Interviewer: What surface does this minibinder cover on its target, the DUF1579 domain-containing protein from Sphingomonas?

The target sequence: MGSPAPAELQVLAPLLGDWSIATRVQTAESPGRELRFAGKARARLAYNGQFIQLDGSASDGKEREEYVVLYRYDSARRVYRRWYFSSIGLASEFVGRWDGATKTMTWTLLNPSPGRTGVLTDTLRPDGFSTDVVYRDDTGKVTRHAVLTAARLGSPAPN

The starting binder: GVEALRKYYAAAKARYEKLAAEASDSEVAKELVDFGEDVLEELAKILKKLEDPDLSPEERQELIDAFQKFAFVLDVALDNLEEENKQ

Predicted complex (target, then binder):
């Protein structure tokens, strides 16, 4: 028998469902140029309710990538956890802190290269979520900024 | 107002139909075509709901906000499909 799913995972329940997602990205390597990605995602409870698993794809019109995000509350360490894996070989791990007043989850990248940082901020609402992504190098310069907008497919009328 | 949303929808649907007709059989193109169809369907559903004369101002604003999120996502998808069609 498995452990019951942690109640703390419920703050992420707005992620569940089917999503249309667009992401706009700016990088230091291409200043002044915006990269754009669009695709669908589906998030479900997985592994006996212990995780939320979001499977998605994204395309910029030239290439397509697939990815999975796993979300969990780690009861032993009392932190939220987020793993990302993609078809282009990227993998990352974050720890998260929830702010109930703003309905935001702030994810901080684990084990970055020395001096570098990565922060993702998810703002969660029943009809959609958004994610702001900022990576910085060891001088503090932003090397990647992305804004993700998600709109729920098949949603009932907004409340 | 709502008439601006209807004008957007008609233009976006026409743009989608042209781009979809030109789309290749690539996996990228097929997914963008499917994506655009799903988002247009959601926009159409919202426009239908906005016809209800009994909507509260709050309900009406929520539908407009949802429409704008889908429009944002659709614009990105159509731009990407257009880029794919050039290849």
């Amino acid at each position: 028998m498995g452990s019951p799913a942690p109640a703390e995972l419920q703050v992420l329940a707005p992620l569940l469902g089917d999503w249309s997602i667009a992401t706009r990205v700016q990088t230091a390597e291409s200043p002044g140029r915006e990269l754009r990605f669009a695709g669908k995602a589906r998030a479900r409870l997985a592994y006996n309710g212990q995780f939320i698993q979001l499977d998605g794809s994204a395309s910029d019109g030239k290439e397509r990538e697939e990815y999975v995000v796993l979300y969990r509350y780690d009861s032993a360490r009392r932190v939220y956890r987020r793993w990302y894996f993609s078809s282009i070989g990227l993998a990352s791990e974050f720890v998260g802190r929830w702010d109930g007043a703003t309905k935001t989850m702030t994810w901080t990248l684990l084990n970055p290269s020395p001096g570098r940082t990565g922060v993702l901020t998810d703002t969660l609402r029943p009809d959609g979520f958004s994610t702001d992504v900022v990576y910085r190098d060891d001088t503090g310069k932003v090397t990647r900024h992305a804004v993700l907008t998600a709109a729920r497919l098949g949603s009932p009328a907004p409340n | 107002g709502v008439e601006a949303l209807r004008k957007y929808y008609a233009a976006a649907k026409a743009r989608y139909e042209k781009l979809a007709a030109e789309a290749s059989d690539s996996e990228v193109a097929k997914e963008l075509v499917d994506f655009g169809e799903d988002v247009l369907e959601e926009l159409a559903k919202i426009l239908k709901k906005l016809e209800d004369p009994d909507l509260s101002p709050e309900e009406r604003q929520e539908l407009i906000d949802a429409f704008q999120k889908f429009a944002f996502v659709l614009d990105v998808a159509l731009d990407n499909l257009e880029e794919e069609n050039k290849q």

Designer: The binder's second and third helices lie across a sheet of strands and its adjoining loops, where small side chains are bordered by lysines and arginines. All structures and outcomes here are computed predictions, so real binding may differ.

Interviewer: With the starting binder as the parent, what does the mutation A77D do?

Designer: Binder Ala77 only grazes target Ala38. The predicted effect is negative. The variant has no reliable placement on the target, perhaps because a charge sits poorly so near the sheet.

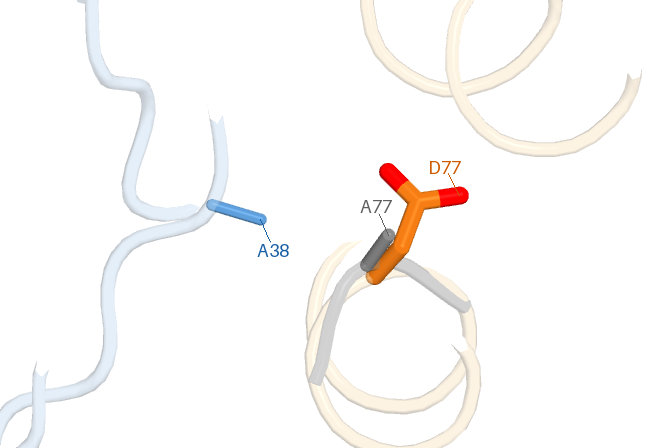
A77D beside target Ala38, with the old side chain gray, the new one orange and target residues blue. Each close-up shows one of several predicted models, with close polar atoms joined by dashes; the text counts only contacts that most of the models share.

Interviewer: And V28Q?

Designer: Val28, on the binder's second helix, rests against target Gly61 and Glu63. This variant is predicted to bind more weakly. No dependable complex emerges, so the cause is unclear.

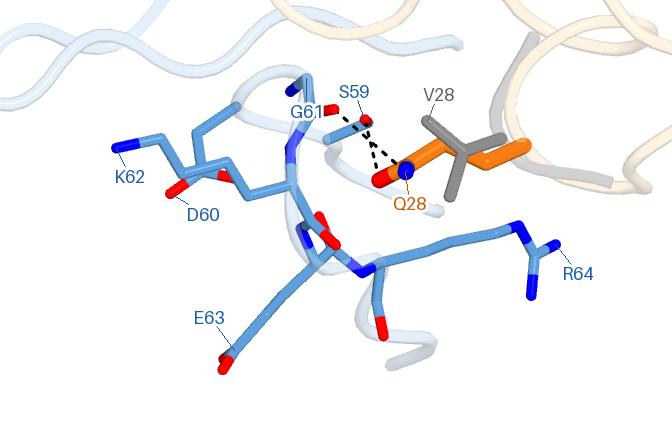
V28Q with target residues Ser59 through Arg64.

Interviewer: What about V73I?

Designer: Val73, on the third helix, covers target Ser20, Ile21 and Ala22. The predicted effect is strongly positive, and this variant becomes the parent. Isoleucine meets Ser20, Ala22 and Thr149, so its extra carbon probably fills space between strands. The gain comes although binder Lys69 loses its salt bridge to target Asp127.

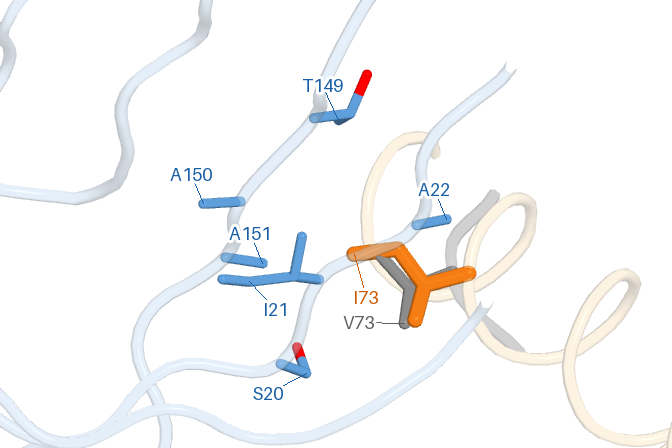
V73I with target Ser20, Ile21, Ala22 and Thr149.

Interviewer: One turn along, how does V76W fare?

Designer: Binder Val76 lies against target Ala22, Arg36 and Phe37. Tryptophan is predicted to be severely damaging. The binder finds no convincing position, which suggests the large ring has no room there.

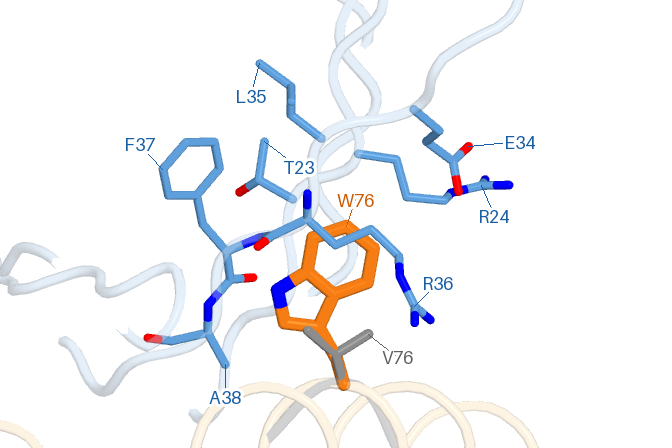
V76W laid onto the parent's pose, near target Arg24, Arg36 and Phe37.

Interviewer: What happens with F72D+E84H?

Designer: Binder Phe72 contacts target Ala22 and Arg24, while binder Glu84 touches target Gly61. The pair is predicted to be advantageous and is carried forward. Asp72 only brushes Arg24, and His84 adds a hydrogen bond to the Gly61 backbone. Binder Val28 gains contact with target Glu63, while binder Glu83 loses its salt bridge to target Lys62. The new hydrogen bond may help, but neither mutation can be credited alone.

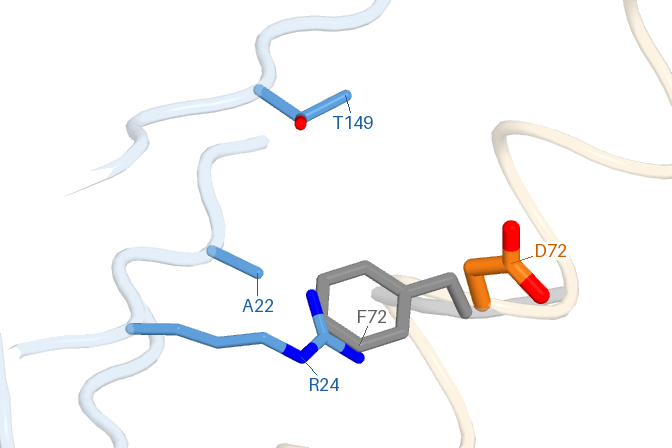
F72D with target Ala22, Arg24 and Thr149.

Interviewer: And F35V, on the second helix?

Designer: Binder Phe35 spans target Ser20, Ala38, Gly39 and Lys40. The variant is predicted to bind more tightly and becomes the parent. Valine touches only Gly39 and Lys40, but binder Leu32, Asp38 and Ile73 now reach target Ser59, Leu153 and Ile21, respectively. A smaller side chain may let the helices settle closer.

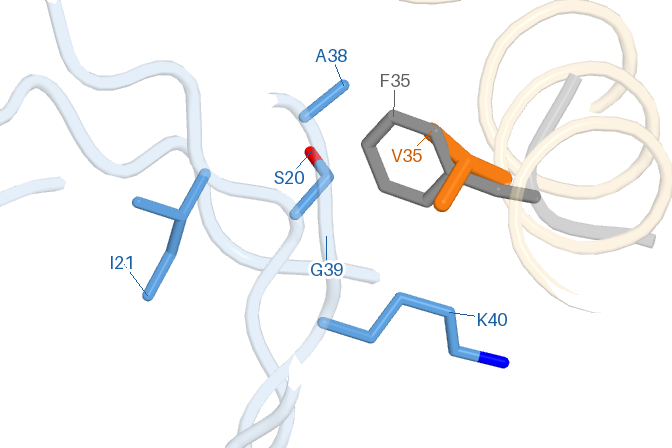
F35V with target Ser20, Ala38, Gly39 and Lys40.

Interviewer: What does D38Q+D79Q do?

Designer: Binder Asp38 forms a salt bridge with target Lys40 and touches Leu153; binder Asp79 pairs with target Arg36. The mutations are predicted to be tolerated, without gain, so the parent stays. Both glutamines keep those neighbors, and Gln79 hydrogen bonds to Arg36. Neutral polar contacts can apparently replace these salt bridges.

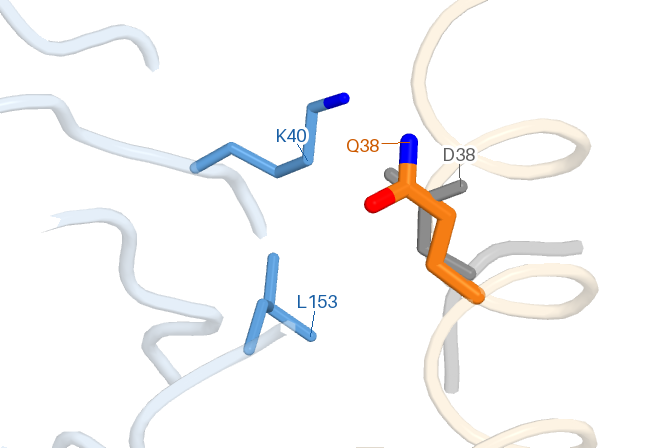
D38Q with target Lys40 and Leu153.

Interviewer: How about V28E+F70Y?

Designer: Binder Val28 now touches target Gly61, Glu63 and Arg64, and binder Phe70 sits on target Ala151. Predicted binding is about the same. Glu28 lies along Gly61 to Glu63, with a backbone hydrogen bond to target Ser59, while Tyr70 bonds to the backbone of target Arg152. These contacts don't explain why glutamate is accepted here when glutamine was damaging in an earlier parent.

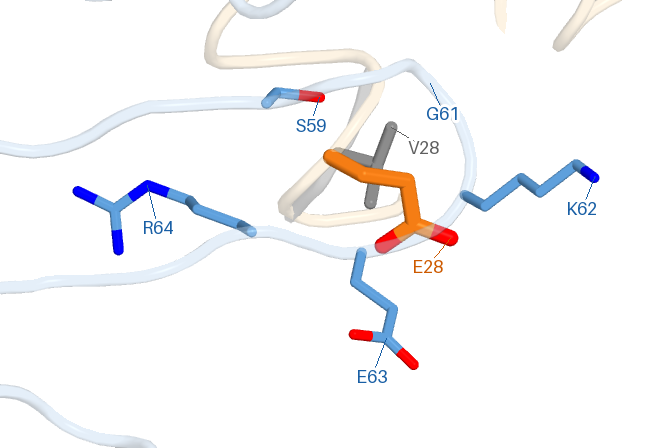
V28E with target Ser59, Gly61, Lys62 and Glu63.

Interviewer: And F70Y alone?

Designer: The parent's Phe70 contacts just target Ala151. The predicted effect is neutral. Tyrosine keeps that contact and bonds to the Arg152 backbone, and binder Glu42 gains hydrogen bonds to target Ser155. The new bonds may merely replace bonds to water.

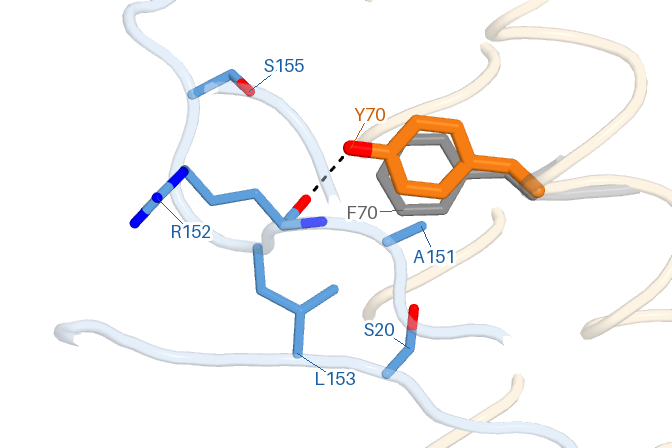
F70Y with target Ala151, Arg152 and Ser155.

Interviewer: What comes of L32R?

Designer: Binder Leu32 leans on target Ser59. This variant is predicted to bind far more weakly. Arginine hydrogen bonds to Ser59 and the Asp60 backbone and touches Gly61, but binder Val28 and His84 lose close contacts in that region. The long, charged side chain probably crowds its neighbors off the loop.

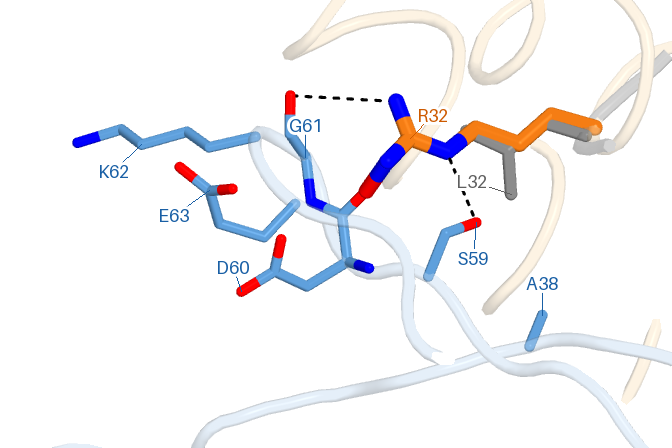
L32R with target Ser59, Asp60 and Gly61.

Interviewer: And D38E+F70Y?

Designer: Binder Asp38 meets target Lys40 and Leu153, and binder Phe70 meets target Ala151. The combination is predicted to be tolerated, with no advantage. Glutamate preserves the salt bridge and the Leu153 contact, and tyrosine again bonds to Arg152. Position 38 seems to have room for a slightly longer acid.

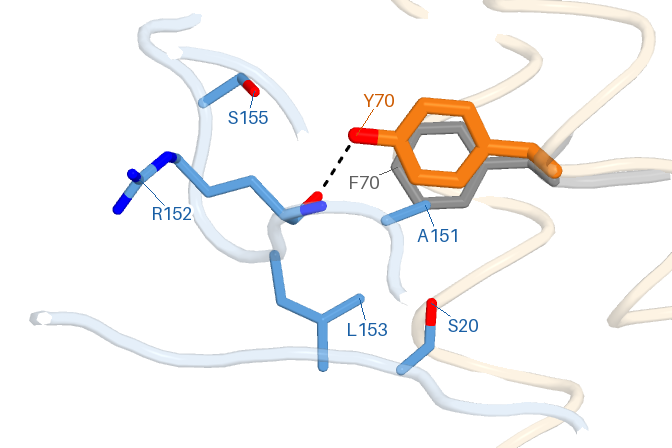
F70Y, within D38E+F70Y, near target Ala151, Arg152 and Leu153.

Interviewer: What about H84Y?

Designer: Binder His84 touches target Gly61 and bonds to its backbone. Predicted binding hardly changes. Tyrosine gives up the bond but lies against Gly61 and Lys62, and binder Asn80 and Glu83 also reach Gly61, which may compensate.

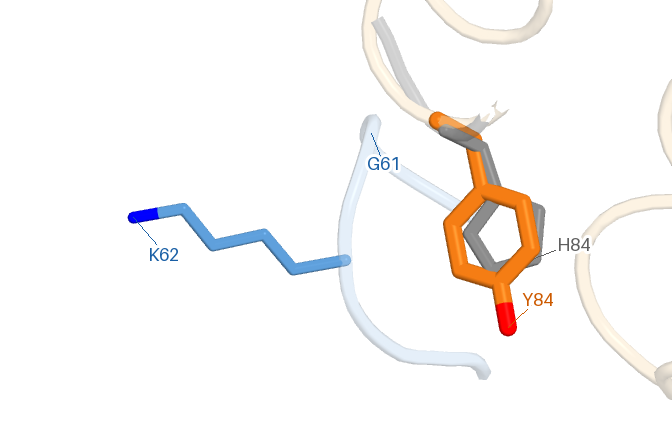
H84Y with target Gly61 and Lys62.

Interviewer: How does E31D+H84Q compare?

Designer: Binder Glu31 hydrogen bonds to target Ser57 and forms a salt bridge with Arg64, while binder His84 holds target Gly61. The predicted effect is neutral. Asp31 retains both interactions, and Gln84 touches Gly61 without the hydrogen bond, again suggesting that bond is dispensable.

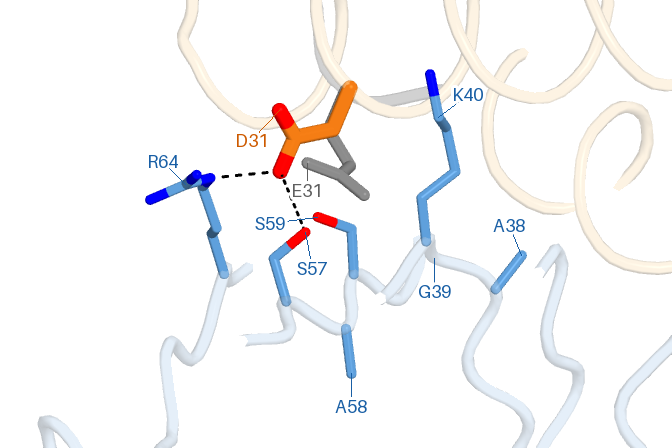
E31D with target Ser57 and Arg64.

Interviewer: And E31Y+D38Y?

Designer: These binder acids pair with target Arg64 and Lys40, respectively. The predicted effect is negative. Tyr31 spreads over target Gly39, Lys40, Ser57 to Ser59 and Arg64, but Tyr38 scarcely reaches Lys40. Both salt bridges disappear, and binder Val35 loses its contacts. Lost charge or added bulk could be responsible, at either position.

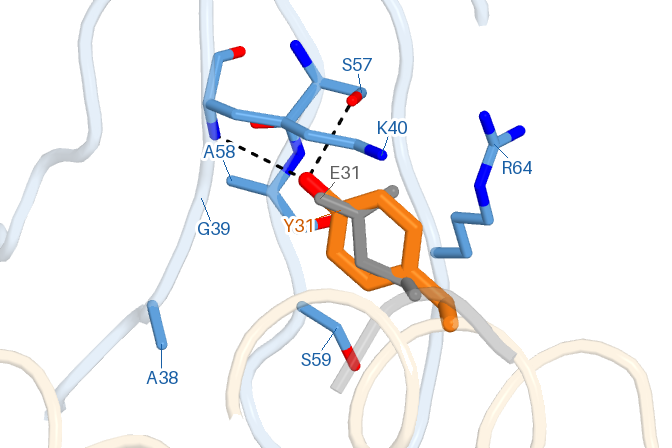
E31Y with target Gly39, Lys40, Ser57 and Arg64.

Interviewer: What does E27L do?

Designer: Binder Glu27 makes only glancing contact with target Arg64. Leucine is predicted to be tolerated, leaving binding much the same. It stays equally peripheral, which probably explains the indifference.

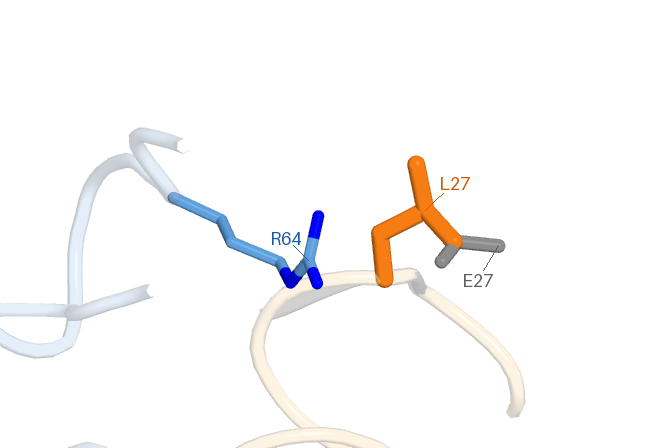
E27L beside target Arg64.

Interviewer: And E42I?

Designer: Binder Glu42 rests on target Leu153 and hydrogen bonds to the Gly154 backbone. The mutation is predicted to be damaging. Isoleucine still touches Leu153 but cannot make that bond, the likely source of the loss.

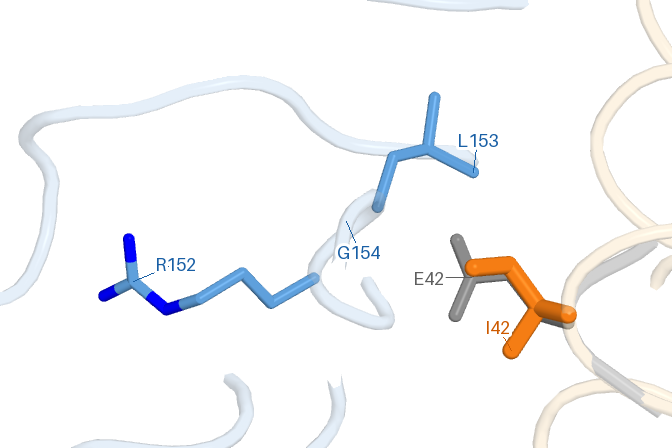
E42I with target Arg152, Leu153 and Gly154.

Interviewer: Which design ranks best overall?

Designer: The one carrying F35V+F72D+V73I+E84H. It is predicted to bind far more tightly than the starting binder, with a confidently modelled interface.

Its sequence: GVEALRKYYAAAKARYEKLAAEASDSEVAKELVDVGEDVLEELAKILKKLEDPDLSPEERQELIDAFQKFADILDVALDNLEEHNKQ

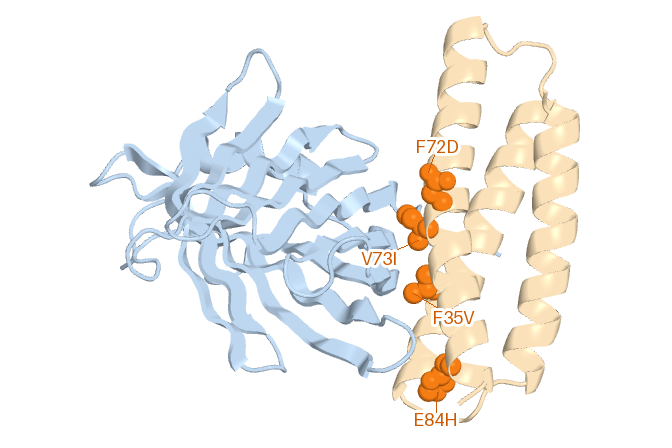
The final complex, with the target pale blue, the binder pale orange and the side chains changed from the start as orange spheres.

Interviewer: So what does this target want from a binder?

Designer: The predictions favor compact, branched hydrophobic side chains against the sheet: binder Ile73 over target Ser20 to Ala22, Val76 by target Ala22 and Arg36, and Val35 over target Gly39 and Lys40. Binder Val28, Leu32 and Asn80 hold the region around the target's Gly61 loop, where position 84 accepts histidine, tyrosine or glutamine.

At the edges, they favor polar residues: binder Glu42 for the target's Gly154 backbone, an acid at 31 facing target Arg64, and an acid or glutamine at 38 facing target Lys40.

They disfavor tryptophan at 76 and arginine at 32 most strongly, followed by aspartate at 77, glutamine at 28, isoleucine at 42 and paired tyrosines at 31 and 38. Avoid large side chains that gain contacts at their neighbors' expense.